A surface that mixes nonpolar side chains with lysines and arginines poses a double problem: a binder has to cover the greasy groups without stripping nearby charges of water and leaving them unpaired. One such surface belongs to the target here, a Clp R domain-containing protein from Actinomycetota.

Target sequence: MFEKFTAGARTTVTRALEEARLRGDRRIGTEHLLLGILHEPDSAAVRCLGIDLDDARTALADLDRSALAAIGIDVRGVERPPVPASRKRTPFTSGARSVLPRALGEVKQTGGRRLGPEHLLLALLDRERPDPAAELLGLLGVDRTAVRQRLRETDAAA

The starting design is a 63-residue helical minibinder: QNEFEREVRRAMDMLADYVEEQRREGEEPSPEELIRYLRKNGYSDFIAEFVVDFIFLKELMEE

The predicted pose of the binder on its target:
């Protein structure tokens, strides 16, 4: 049944859900998909990306803090948000839903038959500000053009 | 390219609506039923199979 998604792509989605729930977020966004990719440090996608999960989690918390400060909300000294109730369903954001069509376009363009973390990453690299994944990659200093080139070269080396 | 992505997005939305409606009626559609549904609505096997696998992958993780 799940033959179209590689094990790595399945792990990406599973871990994105876990990251969203850990943060108390009600939806799975592009930022969580990026974190999900980072759960597989030995993958080609993560090797090309060159950042680690803990740094990305910290950067995302910093983005949250900065966004709240920009609208006049200061969370320093405020208690952390309550742990969210267990939720049976955590839908994707509109941005995260758009990742699949873009990733599938990458699979089609290369003549592939399976979707892996590299296709998800390529789709995320195409997101533009103010998309959360784009903001996160920018804060982490990722050269998105260079990463895209490395991913494409790794795929085309055959 | 942009047209292909829009087609995939439409398939995703159509399937999500159908699954939600079936579940409100107490039905749990099988992957094979969902693939047939998308095919009957003009989507290729390529799109239908990926979209259905994606829906079930996410749903299984949310149990």
């Amino acid at each position: 049944m799940f033959e179209k998604f590689t094990a790595g792509a399945r792990t990406t989605v599973t871990r994105a859900l876990e990251e969203a729930r850990l943060r108390g977020d009600r939806r799975i966004g592009t930022e969580h998909l990026l974190l999900g990719i980072l759960h597989e440090p030995d993958s080609a996608a993560v090797r090309c990306l060159g950042i680690d999960l803990d740094d990305a989690r910290t950067a995302l918390a910093d983005l949250d803090r900065s966004a709240l400060a920009a609208i006049g909300i200061d969370v320093r000294g405020v208690e952390r948000p309550p742990v969210p109730a267990s939720r049976k369903r955590t839908p994707f954001t509109s941005g995260a839903r758009s990742v699949l069509p873009r990733a599938l376009g990458e699979v089609k363009q290369t003549g592939g038959r399976r979707l892996g973390p590299e296709h998800l990453l390529l789709a995320l690299l195409d997101r533009e500000r103010p998309d959360p994944a784009a903001e996160l990659l920018g804060l982490l200093g990722v050269d998105r053009t260079a990463v895209r080139q490395r991913l494409r070269e790794t795929d085309a080396a055959a | 390219q942009n047209e292909f992505e829009r087609e995939v997005r439409r398939a995703m939305d159509m399937l999500a609506d159908y699954v939600e409606e079936q579940r409100r009626e107490g039905e749990e559609p099988s992957p094979e039923e969902l693939i047939r549904y998308l095919r009957k609505n003009g989507y290729s096997d390529f799109i239908a199979e990926f979209v259905v696998d994606f829906i079930f992958l996410k749903e299984l993780m949310e149990e």

Every structure and every effect on binding described here is a computational prediction, not an experimental measurement.

In the binder's first helix, Phe4, Val8 and Met12 lie along the target helix that bears Leu100, Pro101 and Leu104. The binder's third helix presents Phe46, Phe50, Phe54 and Leu57, while its Asp53 and Glu62 hydrogen-bond to the backbone of target loops. Each mutant is made from the running best, initially this design, and compared with it.

M12Q+D53M+M61N is strongly disfavored by the calculation, which finds no reliable placement for it. Two methionines that touched the target become polar, and the aspartate bonded to the backbone of target Lys4 becomes nonpolar. Any of these changes could be responsible.

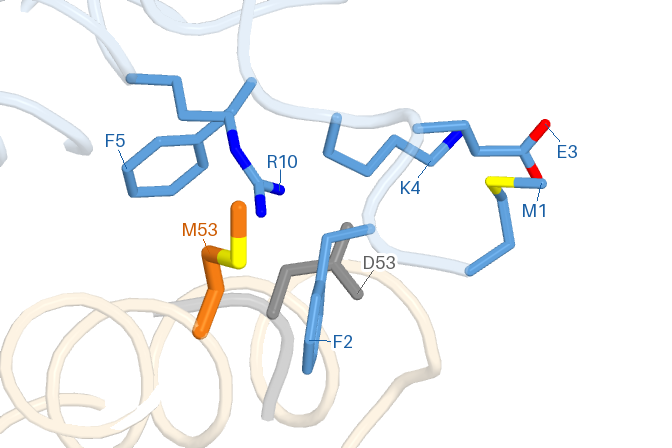
D53M near target Phe2, Lys4 and Phe5, with the old side chain in gray, the new one in orange and target residues in blue. Throughout, dashed lines are the polar contacts of just the one model drawn; the discussion ignores those that don't recur across predictions.

R23E+P31W leaves predicted binding about the same and is not kept. Glutamate removes a positive charge from the vicinity of target Arg89 but finds no lasting partner. In the binder's second helix, tryptophan rests on target Met1, as proline did.

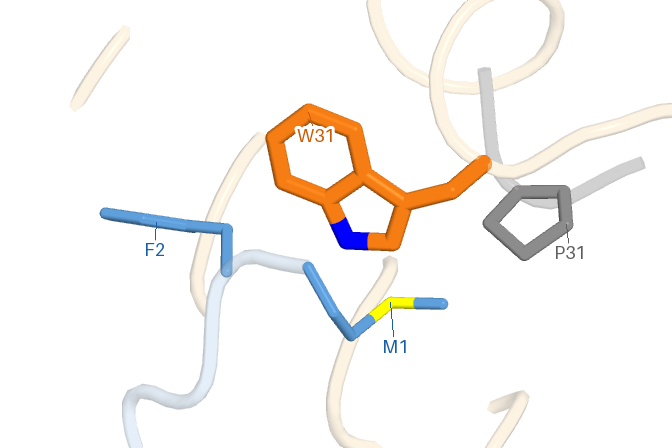
P31W beside target Met1 and Phe2.

F50L is predicted to weaken binding greatly. The phenyl ring lay against target Lys4, Leu104, Arg114 and Leu115, and with leucine no dependable complex emerges. A branched side chain may fit poorly where a flat ring was accommodated.

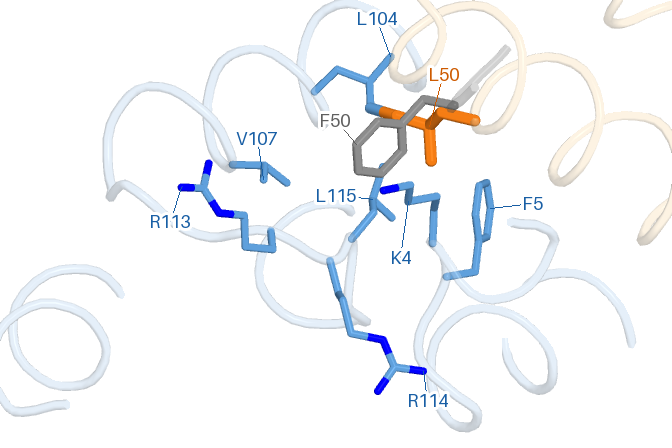
F50L among target Lys4, Leu104, Arg114 and Leu115.

With R9K+E49R+D53E, the modelled interface deteriorates. The binder shifts, giving up its hydrogen bond to target Ser98 and both its salt bridge and its backbone hydrogen bond to target Lys4. A new salt bridge from binder Glu53 to target Arg10 apparently does not compensate.

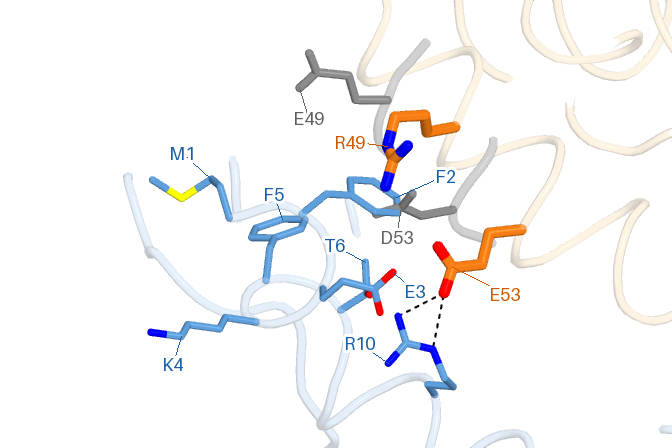
D53E and E49R with target Phe2, Lys4 and Arg10.

E49D+D53L is expected to be a much weaker binder. The shorter acid still pairs with target Lys4, whereas leucine touches target Phe2 and Phe5 but cannot hydrogen-bond through its side chain. Suspicion falls on D53L, although the two mutations are not separated.

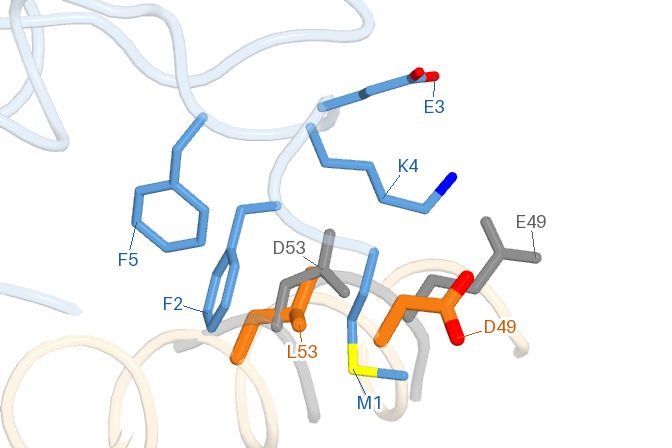
D53L and E49D alongside target Phe2, Lys4 and Phe5.

The calculation is essentially indifferent to F50Y+L60I, so the starting design remains the running best. Tyrosine preserves the ring's contacts with target Lys4, Leu104 and Leu115, suggesting that a second aromatic can serve here. Isoleucine reaches target Phe2, with no net benefit for the pair.

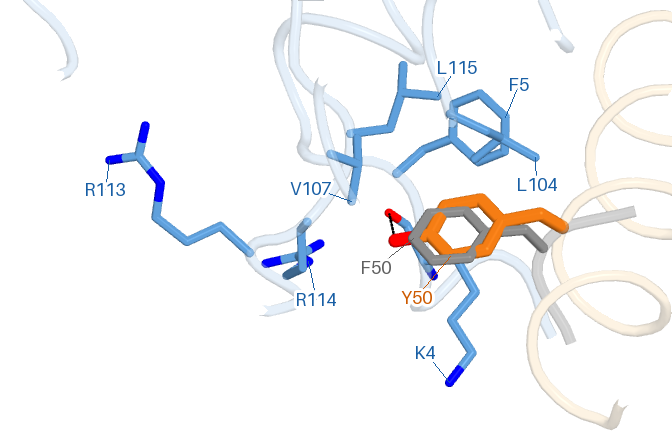
F50Y with target Lys4, Leu104 and Leu115.

F4M+L57R is far less likely to bind, by the model, and has no well-defined bound position. It removes a ring from target Leu104, Gly105 and Lys108, and introduces a positive charge where leucine met target Phe5, Arg10 and Val13. Lost packing and charge repulsion are both plausible causes.

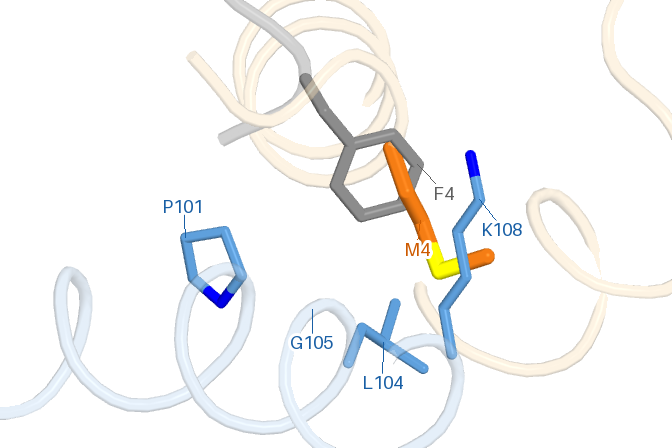
F4M facing target Leu104, Gly105 and Lys108.

M61A is predicted to strengthen binding and becomes the running best. Near the end of the third helix, methionine leaned on target Thr14, while alanine only grazes Thr14 and Leu17. The contacts do not explain the gain, though alanine favors helices and has no flexible side chain to immobilize.

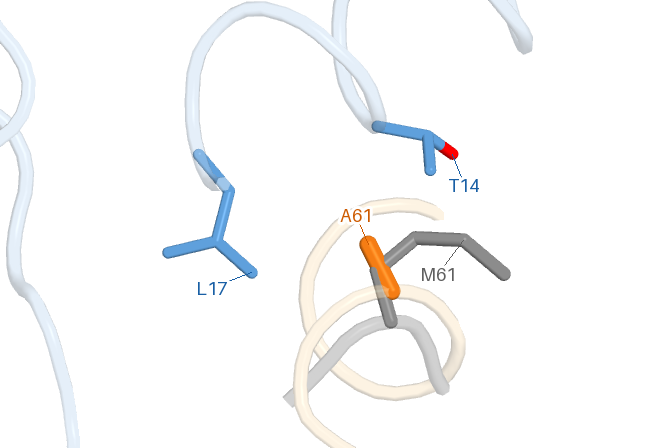
M61A opposite target Thr14 and Leu17.

Under E5R+K58R+E62Q, the modelled interface deteriorates sharply. The two replaced glutamates formed salt bridges with target Arg102 and Arg89, and the lysine bonded to the backbone of target Thr90. No convincing complex remains, perhaps because the binder grows more positive opposite a basic surface.

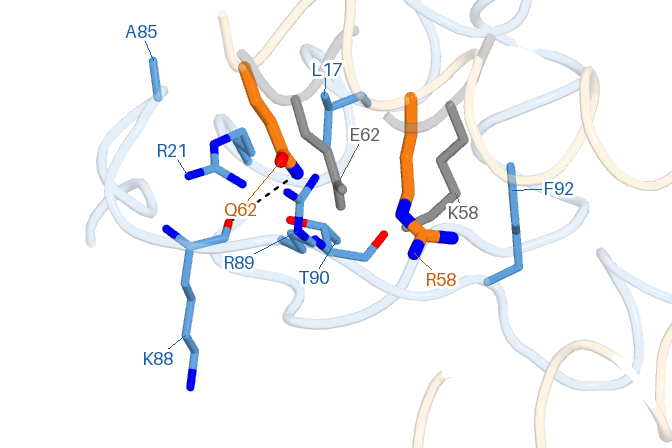
E62Q and K58R near target Arg89, Thr90 and Phe92.

E49A+F50G+L57M is favored by the calculation, and all three mutations join M61A in the running best. Binder Ala49 forfeits the salt bridge but touches target Phe2 and Lys4, and binder Met57 stays against target Phe5 and Arg10. Glycine scarcely reaches the surface that the ring covered, while binder Phe46 gains contact with target Lys4. Removing bulk may let the helix settle in a way that leucine at position 50 did not allow, but no single mutation can be credited.

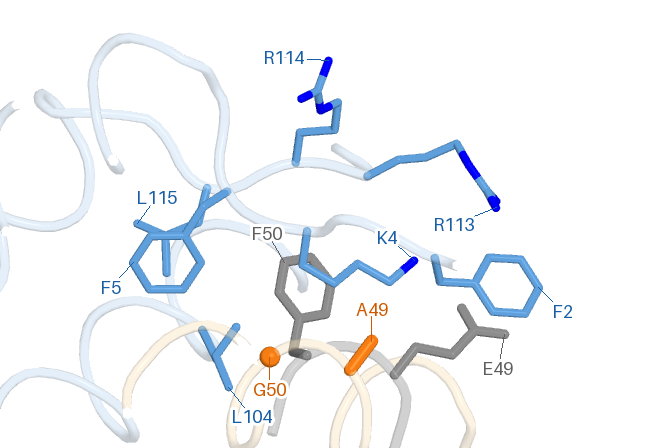
F50G and E49A with target Phe2, Lys4 and Leu104.

D53N is expected to be a weaker binder. Aspartate bonded to the backbone of target Lys4 and rested on Phe5, whereas asparagine merely brushes target Met1 and Phe2. Since the two side chains are nearly equal in size, the charged carboxylate, a better hydrogen-bond acceptor, seems to be what matters.

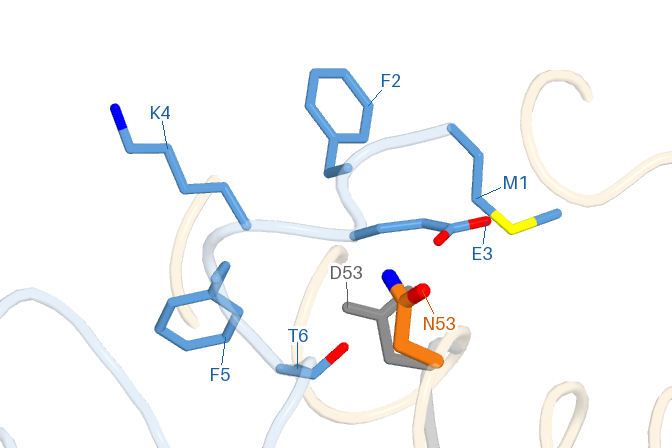
D53N beside target Met1, Phe2, Lys4 and Phe5.

The calculation heavily disfavors M12Y+G50S+K58E. Tyrosine hydrogen-bonds to target Arg97 but abandons methionine's contacts with target Leu100 and Pro101. Serine meets target Leu104, and glutamate trades a backbone bond at target Thr90 for a salt bridge with Arg97. The new polar pairings may be poor payment for the lost nonpolar cover.

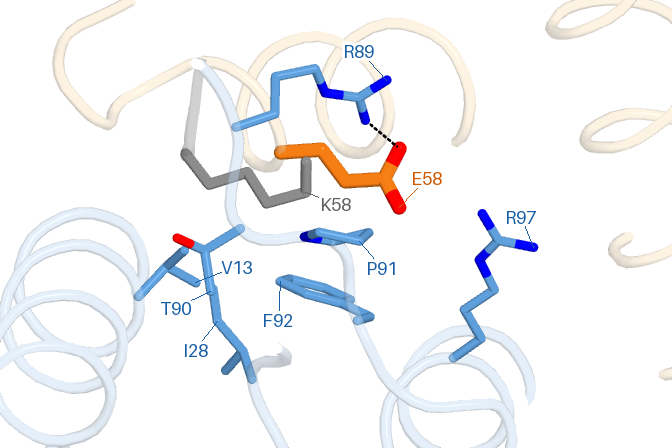
K58E near target Thr90, Phe92 and Arg97.

E5M makes little difference to predicted binding and is not retained. Methionine lies against target Pro101 and Arg102 as glutamate did, so the salt bridge to that arginine appears dispensable when the packing survives.

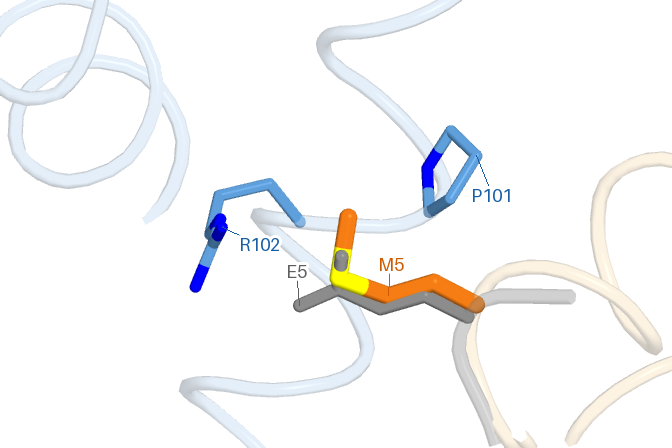
E5M against target Pro101 and Arg102.

M12R makes the design much less likely to bind, by the model, and leaves its placement uncertain. Methionine covered target Arg97, Leu100 and Pro101. Arginine would probably bring a charge onto this largely nonpolar patch, next to another positive group.

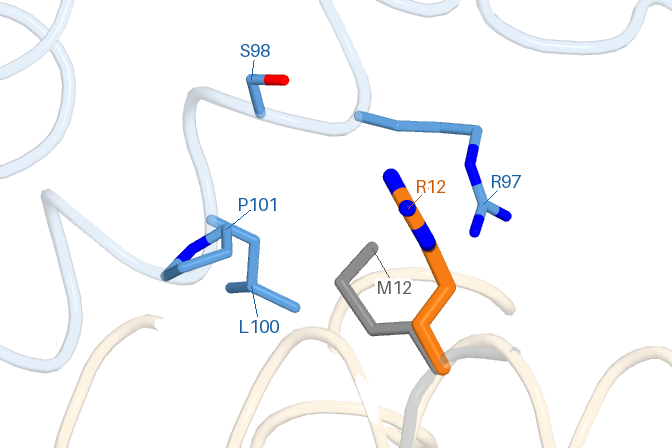
M12R, laid onto the earlier design's pose, with target Arg97, Leu100 and Pro101.

G50I+F54M is predicted to weaken binding severely, and no trustworthy arrangement is found. Isoleucine puts a branched side chain at position 50, recalling F50L, while methionine replaces the ring that met target Phe5, Phe92 and Leu100. Either or both could do the damage.

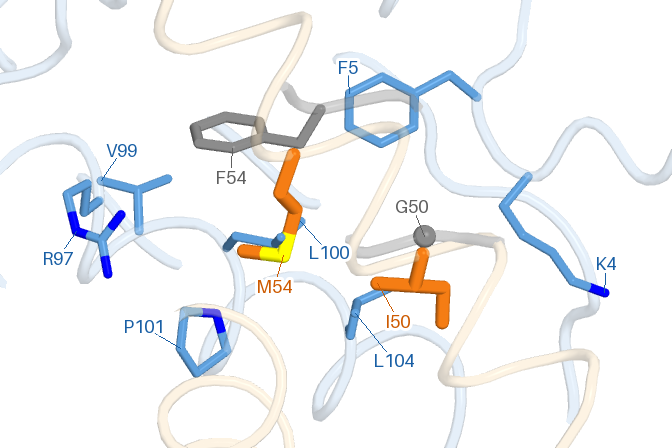
F54M and G50I, superimposed on the earlier design's pose, with target Phe5, Leu100 and Leu104.

F54W+K58E is neither favored nor disfavored by the calculation, and the running best stands. Tryptophan keeps the same target partners, Phe5, Phe92 and Leu100. Glutamate pairs with target Arg97 and bonds to the backbone of Phe92, but the binder's hydrogen bonds to target Thr90 disappear, so gains and losses may cancel.

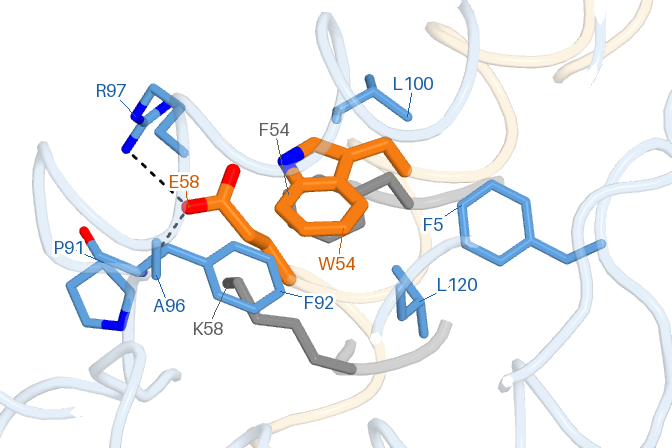
F54W and K58E among target Phe5, Phe92, Arg97 and Leu100.

With F54W+E59M, the modelled interface improves, and both mutations are kept. Tryptophan now reaches target Val13 and Leu33 as well as Phe5, Phe92 and Leu100. Methionine surrenders the salt bridge to target Arg89 and makes no persistent contact. Better filling of the nonpolar pocket is a reasonable inference, but F54W brought no net gain alongside K58E, so its companion seems to matter.

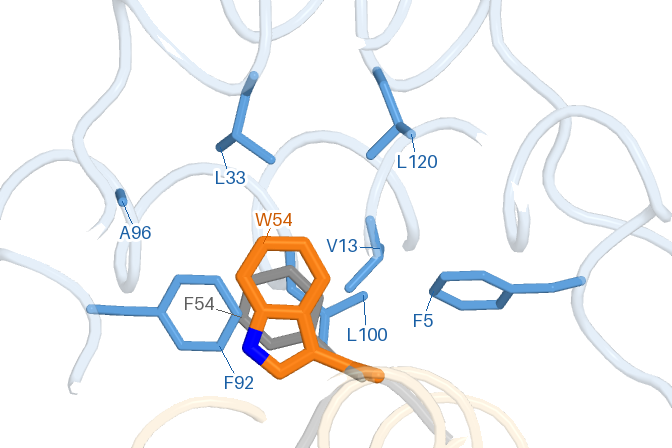
F54W among target Phe5, Val13, Leu33, Phe92 and Leu100.

The best design overall carries E49A+F50G+F54W+L57M+E59M+M61A. Its interface is modelled with confidence, and it is expected to be a much stronger binder than the starting design.

Final sequence: QNEFEREVRRAMDMLADYVEEQRREGEEPSPEELIRYLRKNGYSDFIAAGVVDWIFMKMLAEE

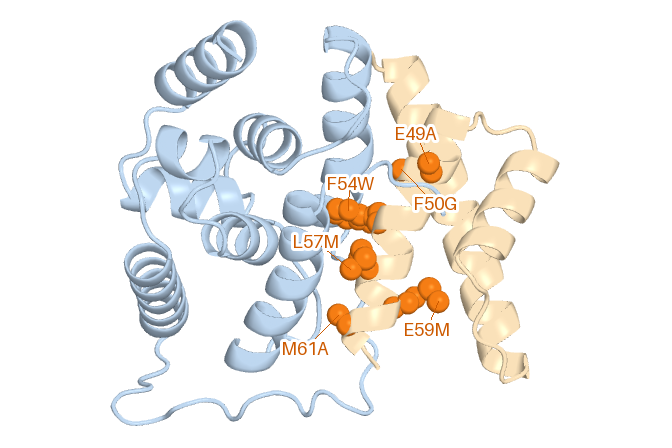
The whole final complex, with the target in pale blue, the binder in pale orange and side chains that differ from the start as orange spheres.

Against this target, the predictions favor a nonpolar core with a precisely placed polar anchor. The core uses a large aromatic at binder position 54, facing target Phe5, Phe92 and Leu100, and methionine at position 12, over target Leu100 and Pro101. Binder Phe4, Val8 and Phe46 and a leucine or methionine at 57 extend it, though none is tested alone. The anchor is binder Asp53, bonded to the backbone of target Lys4 and Phe5; every mutant that replaces it is disfavored.

Elsewhere on the binder, the calculation prefers alanine at 61, and alanine at 49 with glycine at 50 in the company of Met57. An aromatic ring is also accepted at 50, and the salt bridges from positions 5, 49 and 59 appear expendable. The predictions argue against branched aliphatic side chains at 50, against polar or charged ones at 12 and, more tentatively, against added positive charge facing the target's arginines and lysines.